Researcher: The target is a helix-turn-helix transcriptional regulator from Micromonospora.

Target sequence: PGSPVPAVVADAVAAGRVLRLGYADRGGADSLRDVEPLAYLGNSVHWYLVAWCRLRDGVRCFRTDRIRAVRPLAEPVTREWRPGDLDVPVDRVRPLTLV

Starting binder sequence: SSRRFRIVKAITKLASKVKVLLMAIQQDGKITDVIVKMPKKYSPKQVKRLFENALKKEGVKVKSVKVKQIGKNTFEVKIR

Here is the predicted structure of the unmutated complex.
């Protein structure tokens, strides 16, 4: 099987651009949001794109298997991130979808 | 596919194979920074070999893989 981070997502993130994501929220409805990618976070089961979400005005984890579309925008990402900036317990992943 | 993608592909496949508890990946230019919490006791040397072998299997050419233990079963891995 392919990578749990799809190539289209990884290539878009690598371009260093703000991304327009089509994303299937918990209710199954797709919606669009612009995000500033920060990191990937995952384990042996699920992977997430961690990004500053402009719709939410805060950091959000997006399950990579719920990303329906990715479009890089012209605007470059300038937000700095360090590995220690994640507010996620190292020994367990509590994805934002539980909130 | 880009070099950055092939690195992510290699180390996420490794994460599945080893059943890591958590892995965070950040990429900036040619540098990939990884924080990984392993499911059991590994030495830094073992972690280094695991990452090097995963990258080799994906055909990724790297300058270095540097591993530093930063906590219990938790490692920082820098791939250049």
């Amino acid at each position: 099987p392919g990578s749990p981070v799809p190539a289209v997502v990884a290539d878009a993130v690598a371009a260093g651009r703000v991304l327009r994501l089509g994303y299937a929220d918990r209710g199954g409805a797709d919606s669009l949001r612009d995000v500033e990618p920060l990191a990937y976070l995952g384990n042996s089961v699920h992977w997430y794109l961690v990004a500053w979400c402009r719709l939410r005005d805060g950091v959000r984890c997006f399950r990579t298997d719920r990303i329906r579309a990715v479009r890089p925008l012209a605007e470059p990402v300038t937000r700095e991130w360090r590995p220690g900036d994640l507010d996620v317990p190292v020994d367990r992943v509590r994805p934002l979808t539980l909130v | 596919s880009s070099r950055r993608f092939r690195i992510v592909k290699a180390i996420t496949k490794l994460a599945s194979k080893v059943k890591v508890l958590l892995m965070a990946i950040q990429q900036d230019g040619k540098i990939t920074d990884v924080i990984v919490k392993m499911p059991k006791k590994y030495s830094p040397k073992q972690v280094k070999r695991l990452f090097e072998n995963a990258l080799k299997k994906e055909g990724v050419k790297v300058k270095s893989v540097k591993v530093k233990q930063i906590g219990k079963n938790t490692f920082e891995v820098k791939i250049r």

Modeller: All structures and binding outcomes here are computed predictions, not measurements.

Researcher: Does mutating the binder's phenylalanine 5 to tyrosine push predicted affinity up or down?

Modeller: Neither, it seems, so the starting design remains the current lead. Either ring, on the binder's first helix, rests against target Ala7 and Ala10. Binder Lys9 loses contact with target Ser3 at no apparent cost.

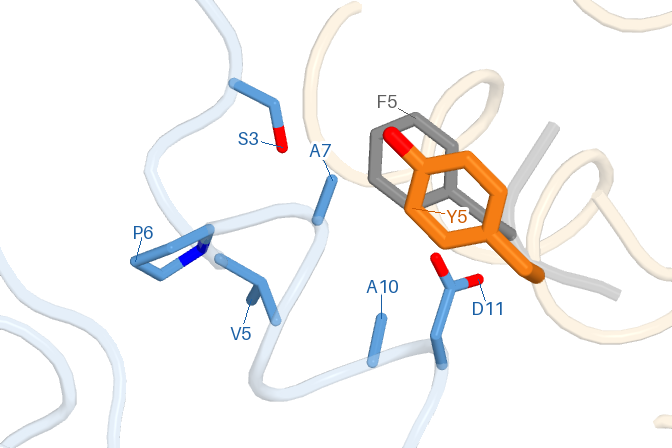
Phenylalanine 5 to tyrosine, with the old side chain gray, the new one orange, and target residues including Ala7 and Ala10 blue. Dashes in these pictures mark polar contacts in a single prediction; the discussion ignores those that don't recur across predictions.

Researcher: Does alanine 24 to leucine enhance predicted affinity over the current lead?

Modeller: No, it is greatly diminished. Ala24, on the binder's first strand, only grazes target Tyr40, Leu41 and Leu86, and with leucine the binder has no reliable placement. The larger side chain may not fit as the strand sits here.

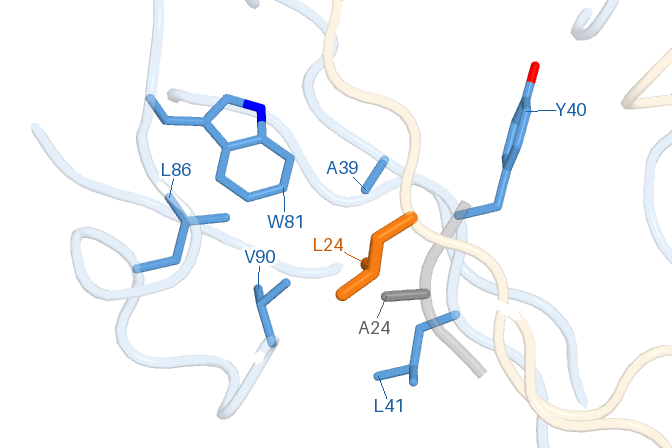
Alanine 24 to leucine, with target Tyr40, Leu41 and Leu86.

Researcher: Does the methionine 23 to phenylalanine candidate retain less predicted affinity?

Modeller: Yes, much less. Binder Met23 forms a backbone hydrogen bond with target Gly42 and lies against target Trp47. The candidate's position is uncertain; perhaps a rigid ring cannot settle where flexible methionine does.

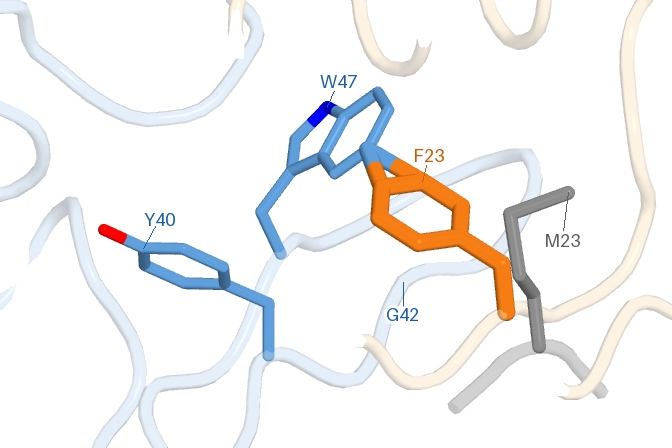
Methionine 23 to phenylalanine, with target Tyr40, Gly42 and Trp47.

Researcher: Does lysine 19 to glycine undermine what the current lead does well?

Modeller: Yes, predicted binding weakens. Lys19, in a binder loop, leans on target Ser44, and no dependable complex emerges with glycine. Removing the side chain may both cost that contact and loosen the loop.

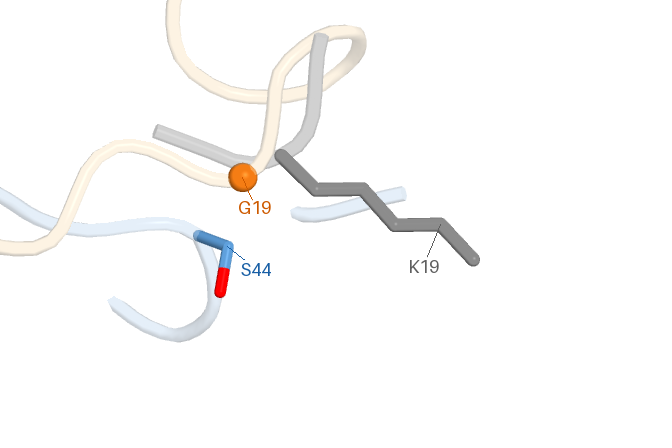
Lysine 19 to glycine, with target Ser44.

Researcher: Does arginine 4 to histidine improve modelled binding?

Modeller: Yes, greatly, and this becomes the current lead. Arg4, on the binder's first helix, touches target Ala14 and hydrogen-bonds to its backbone. His4 nestles against target Ala10, Ala14 and Tyr40, hydrogen-bonding to the tyrosine. A compact polar ring seems to suit this meeting of the target's helix and strand.

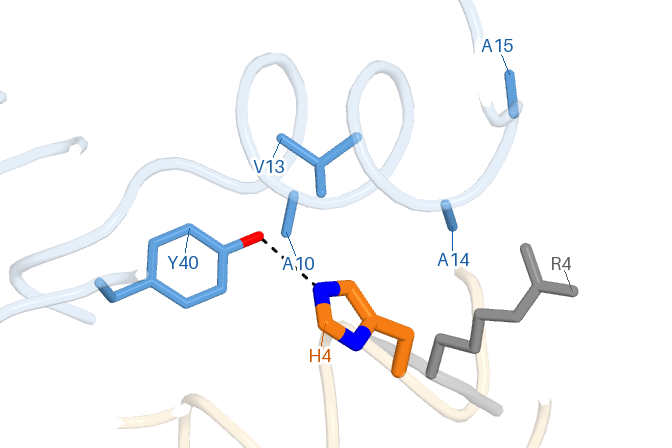
Arginine 4 to histidine, with target Ala10, Ala14 and Tyr40.

Researcher: Is the histidine 4 to valine candidate expected to be a better binder?

Modeller: No, a far poorer one. Valine keeps only the contact with target Ala14, and binder Val8 also loses touch with target Tyr40. A short, nonpolar branch probably cannot span the site as histidine does.

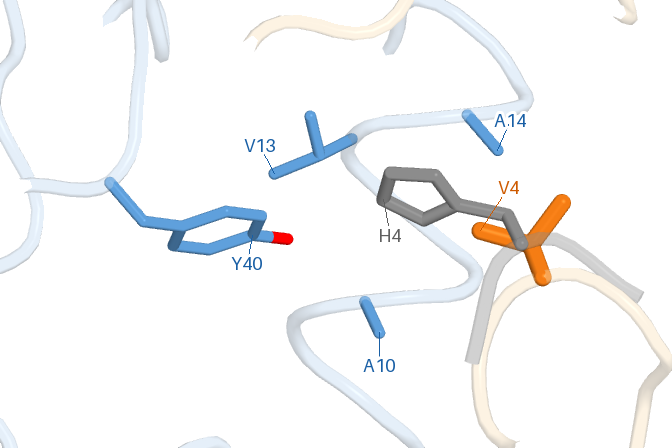
Histidine 4 to valine, with target Ala10, Ala14 and Tyr40.

Researcher: Together, do valine 8 to tryptophan, valine 20 to histidine and methionine 23 to valine move predicted affinity up or down?

Modeller: Sharply down. In the current lead, helix residue Val8 meets target Val5 and Tyr40, loop residue Val20 meets target Asn43, and Met23 meets target Gly42 and Trp47. The candidate cannot be placed with confidence. Tryptophan may crowd the interface, but no single mutation can be blamed.

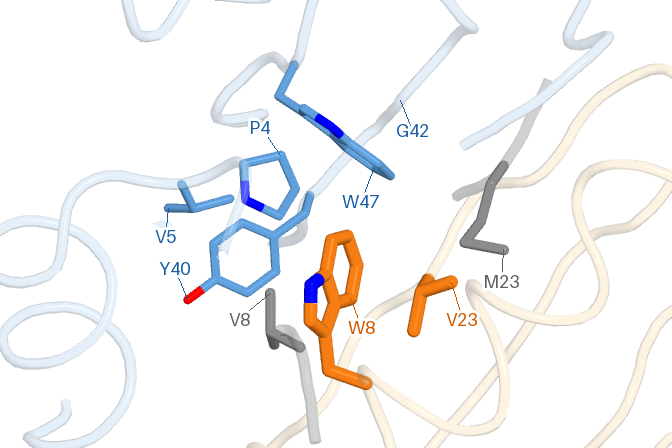
Valine 8 to tryptophan and methionine 23 to valine, with target Val5, Tyr40 and Trp47.

Researcher: Does isoleucine 70 to leucine enhance computed affinity?

Modeller: No, it is comparable, and the current lead stays. Neither residue, on the binder's third strand, makes lasting contact with the target.

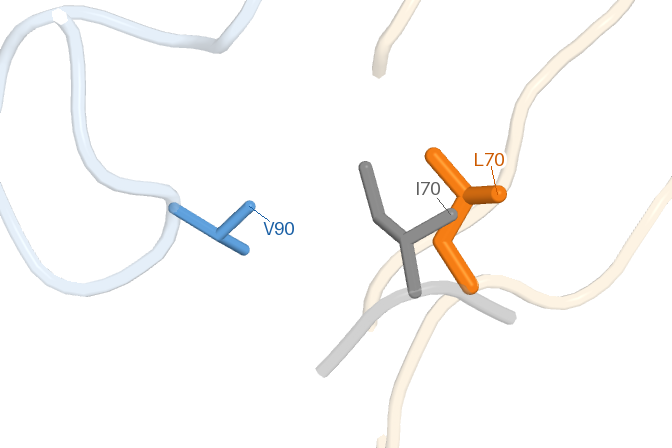
Isoleucine 70 to leucine, with target Val90.

Researcher: Does phenylalanine 5 to leucine leave less predicted affinity?

Modeller: Yes, far less. In the current lead, Phe5 covers target Ser3, Pro6, Ala7 and Ala10. Leucine reaches only Ala7, and binder Lys9 parts from target Ser3. Leucine appears to give up the ring's broad coverage with nothing in exchange.

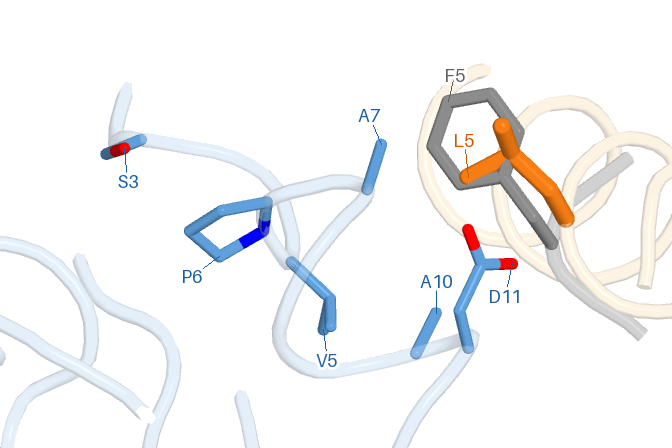
Phenylalanine 5 to leucine, with target Ser3, Pro6, Ala7 and Ala10.

Researcher: Do lysine 9 to leucine, leucine 21 to valine and methionine 23 to phenylalanine undermine the current lead?

Modeller: Yes, predicted binding falls steeply. Beforehand, binder Lys9 touches target Ser3, binder Leu21 brushes target Asn43, and binder Met23 engages target Gly42 and Trp47. Afterwards there is no trustworthy arrangement. Phenylalanine 23 is a plausible culprit, having been harmful alone, though the others may contribute.

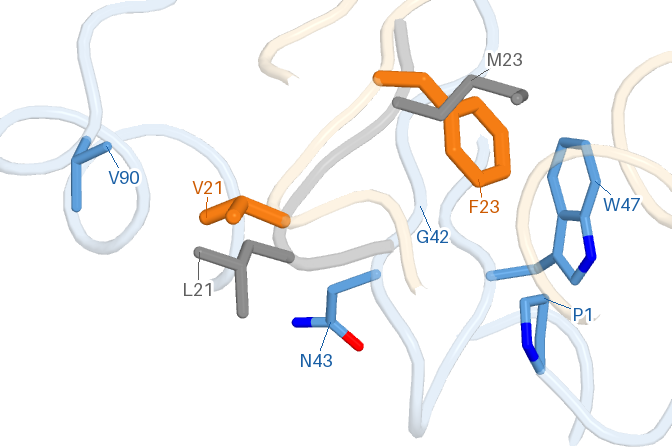
Methionine 23 to phenylalanine and leucine 21 to valine, with target Gly42, Asn43 and Trp47.

Researcher: Does aspartate 28 to lysine improve predicted binding?

Modeller: Yes, and it joins His4 in the current lead. Asp28, in a binder loop, has no stable target contact, while lysine just reaches target Glu80. Replacing a negative charge with a positive one near glutamate may help. Binder His4 loses its contact with target Ala10 and its hydrogen bond to target Tyr40, however, so the contacts alone don't explain the gain.

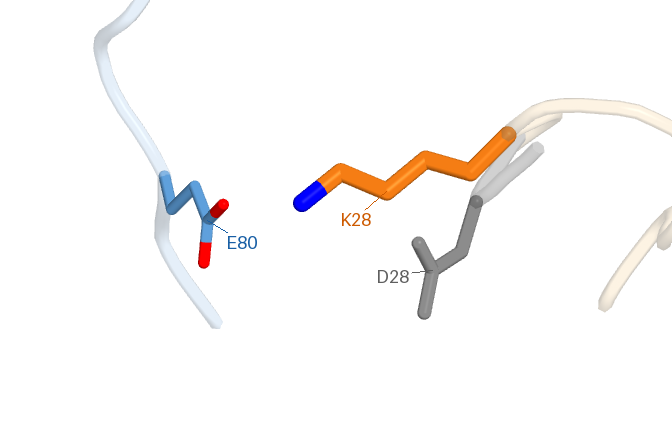
Aspartate 28 to lysine, with target Glu80.

Researcher: With phenylalanine 5 to tyrosine, isoleucine 11 to leucine and alanine 24 to leucine, is the candidate predicted to be a better binder?

Modeller: Yes, and all three carry forward. Binder Tyr5 keeps target Ala7 and Ala10 but gives up Ser3 and Pro6. Binder Leu11, on the same helix, skims target Trp47, where isoleucine had no regular contact. Binder Leu24 goes beyond alanine's light touch, pressing against target Tyr40 and Trp47 and forming a backbone hydrogen bond with Tyr40.

The binder also shifts. Its His4 regains target Ala10 and the Tyr40 hydrogen bond, and adds target Val13. Binder Ser2, Val20 and Leu22 let go of target Asp11, Asn43 and Leu41, respectively. The strand seems to slide by one residue, which could explain why leucine 24 fits here despite faring badly alone in the starting design. No one mutation can take the credit.

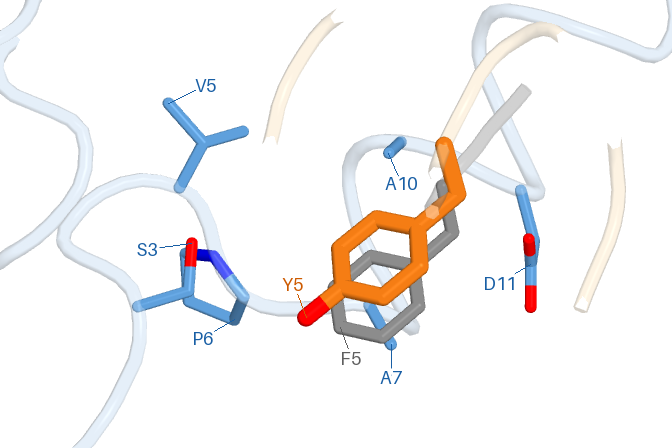
Phenylalanine 5 to tyrosine, with target Ser3, Pro6, Ala7 and Ala10.

Researcher: Does aspartate 33 to glutamate raise or lower expected affinity?

Modeller: Apparently neither, so aspartate stays. Asp33, on the binder's second strand, touches target Pro83, while glutamate has no consistent partner. The binder moves: its Tyr5 gains target Ser3 and Pro6, while its Leu22 loses a backbone hydrogen bond with target Gly42. These and other exchanges may cancel out.

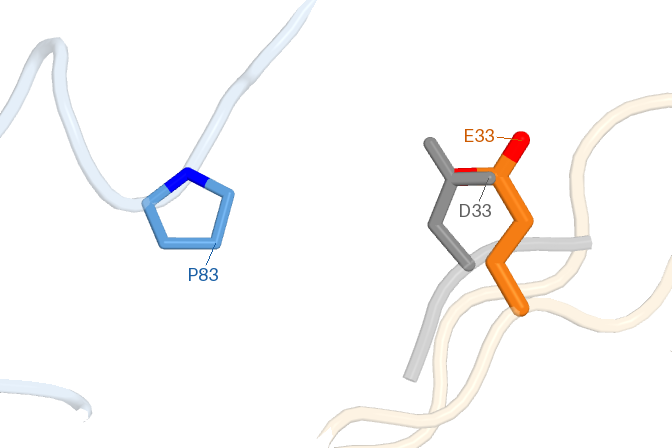
Aspartate 33 to glutamate, with target Pro83.

Researcher: Do tyrosine 5 to serine, valine 8 to isoleucine and leucine 22 to arginine enhance predicted affinity?

Modeller: No, it is comparable, and none is kept. Binder Ser5 loses target Ala7 but keeps Ala10 and hydrogen-bonds to Asp11. Binder Ile8 adds target Ala10 to Val5 and Tyr40. Binder Arg22 trades target Gly42 and Trp47 for Leu41, Val90 and Arg92. As the binder repositions, its Met23 takes over the Gly42 backbone bond and its Leu24 loses the one to Tyr40. The new helix contacts may offset the missing ring, though these effects cannot be separated.

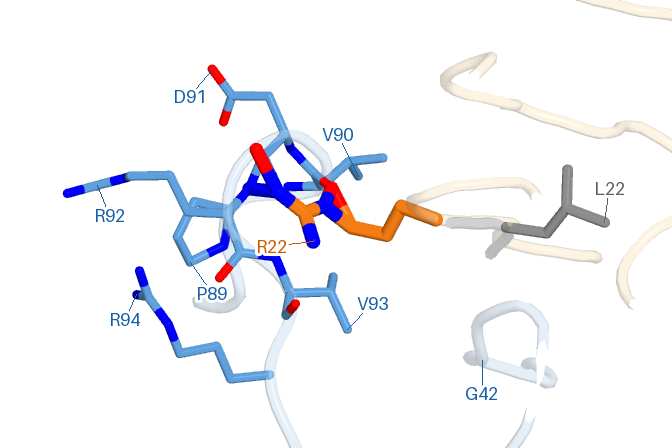
Leucine 22 to arginine, with target Gly42, Val90 and Arg92.

Researcher: Does the leucine 22 to lysine candidate retain less modelled affinity?

Modeller: No, about the same, and the current lead stands. Lysine leaves target Gly42 and Trp47 to lie along target Leu41 and Leu86, hydrogen-bonding to the latter's backbone. The binder shifts, and its Leu24 again loses the backbone bond to target Tyr40. Lysine's long hydrocarbon stem and polar tip may compensate.

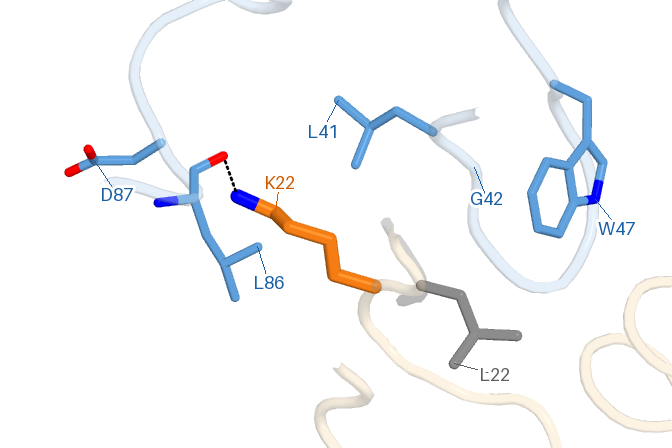
Leucine 22 to lysine, with target Leu41, Trp47 and Leu86.

Researcher: Does tyrosine 5 to phenylalanine undermine the current lead?

Modeller: No, predicted binding keeps pace, and tyrosine stays. Phenylalanine holds target Ala7 and Ala10 and adds Ser3, suggesting that the hydroxyl matters little.

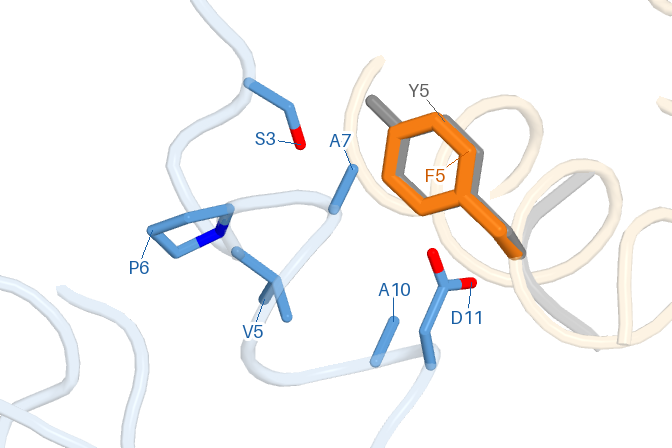
Tyrosine 5 to phenylalanine, with target Ser3, Ala7 and Ala10.

Researcher: Which design is best overall?

Modeller: The one combining arginine 4 to histidine, phenylalanine 5 to tyrosine, isoleucine 11 to leucine, alanine 24 to leucine and aspartate 28 to lysine. It is predicted to bind far better than the start, with a confidently modelled interface.

Its sequence: SSRHYRIVKALTKLASKVKVLLMLIQQKGKITDVIVKMPKKYSPKQVKRLFENALKKEGVKVKSVKVKQIGKNTFEVKIR

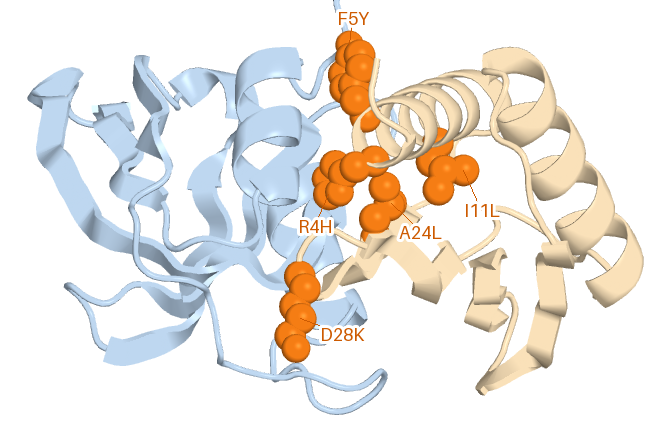
The whole final complex, with the target pale blue, the binder pale orange and side chains that differ from the start as orange spheres.

Researcher: What does this target want from a binder?

Modeller: The predictions favor a helix and a strand working together. On the binder's helix, they favor histidine at 4, reaching from target Ala14 to Tyr40, and either phenylalanine or tyrosine at 5, over target Ala7 and Ala10. Serine at 5 is tolerated alongside other mutations. A modest branched side chain at 8 sits against target Val5 and Tyr40, and binder Thr12 against target Pro4 and Trp47.

On the strand, the best design pairs the backbones of its Leu22, Leu24 and Gln26 with target Gly42, Tyr40 and Leu38, with both binder leucines against target Trp47. Its Met23 lies on target Ala39 and Leu41, and its Gln27 hydrogen-bonds to the backbone of target Trp81. Binder position 22 also accepts long, positively charged side chains, and lysine is favored over aspartate at 28, near target Glu80.

The predictions argue against valine at binder position 4, leucine at 5, glycine at 19 and phenylalanine at 23. Leucine at 24 depends on context: it is favored only with the accompanying mutations, where the strand sits differently.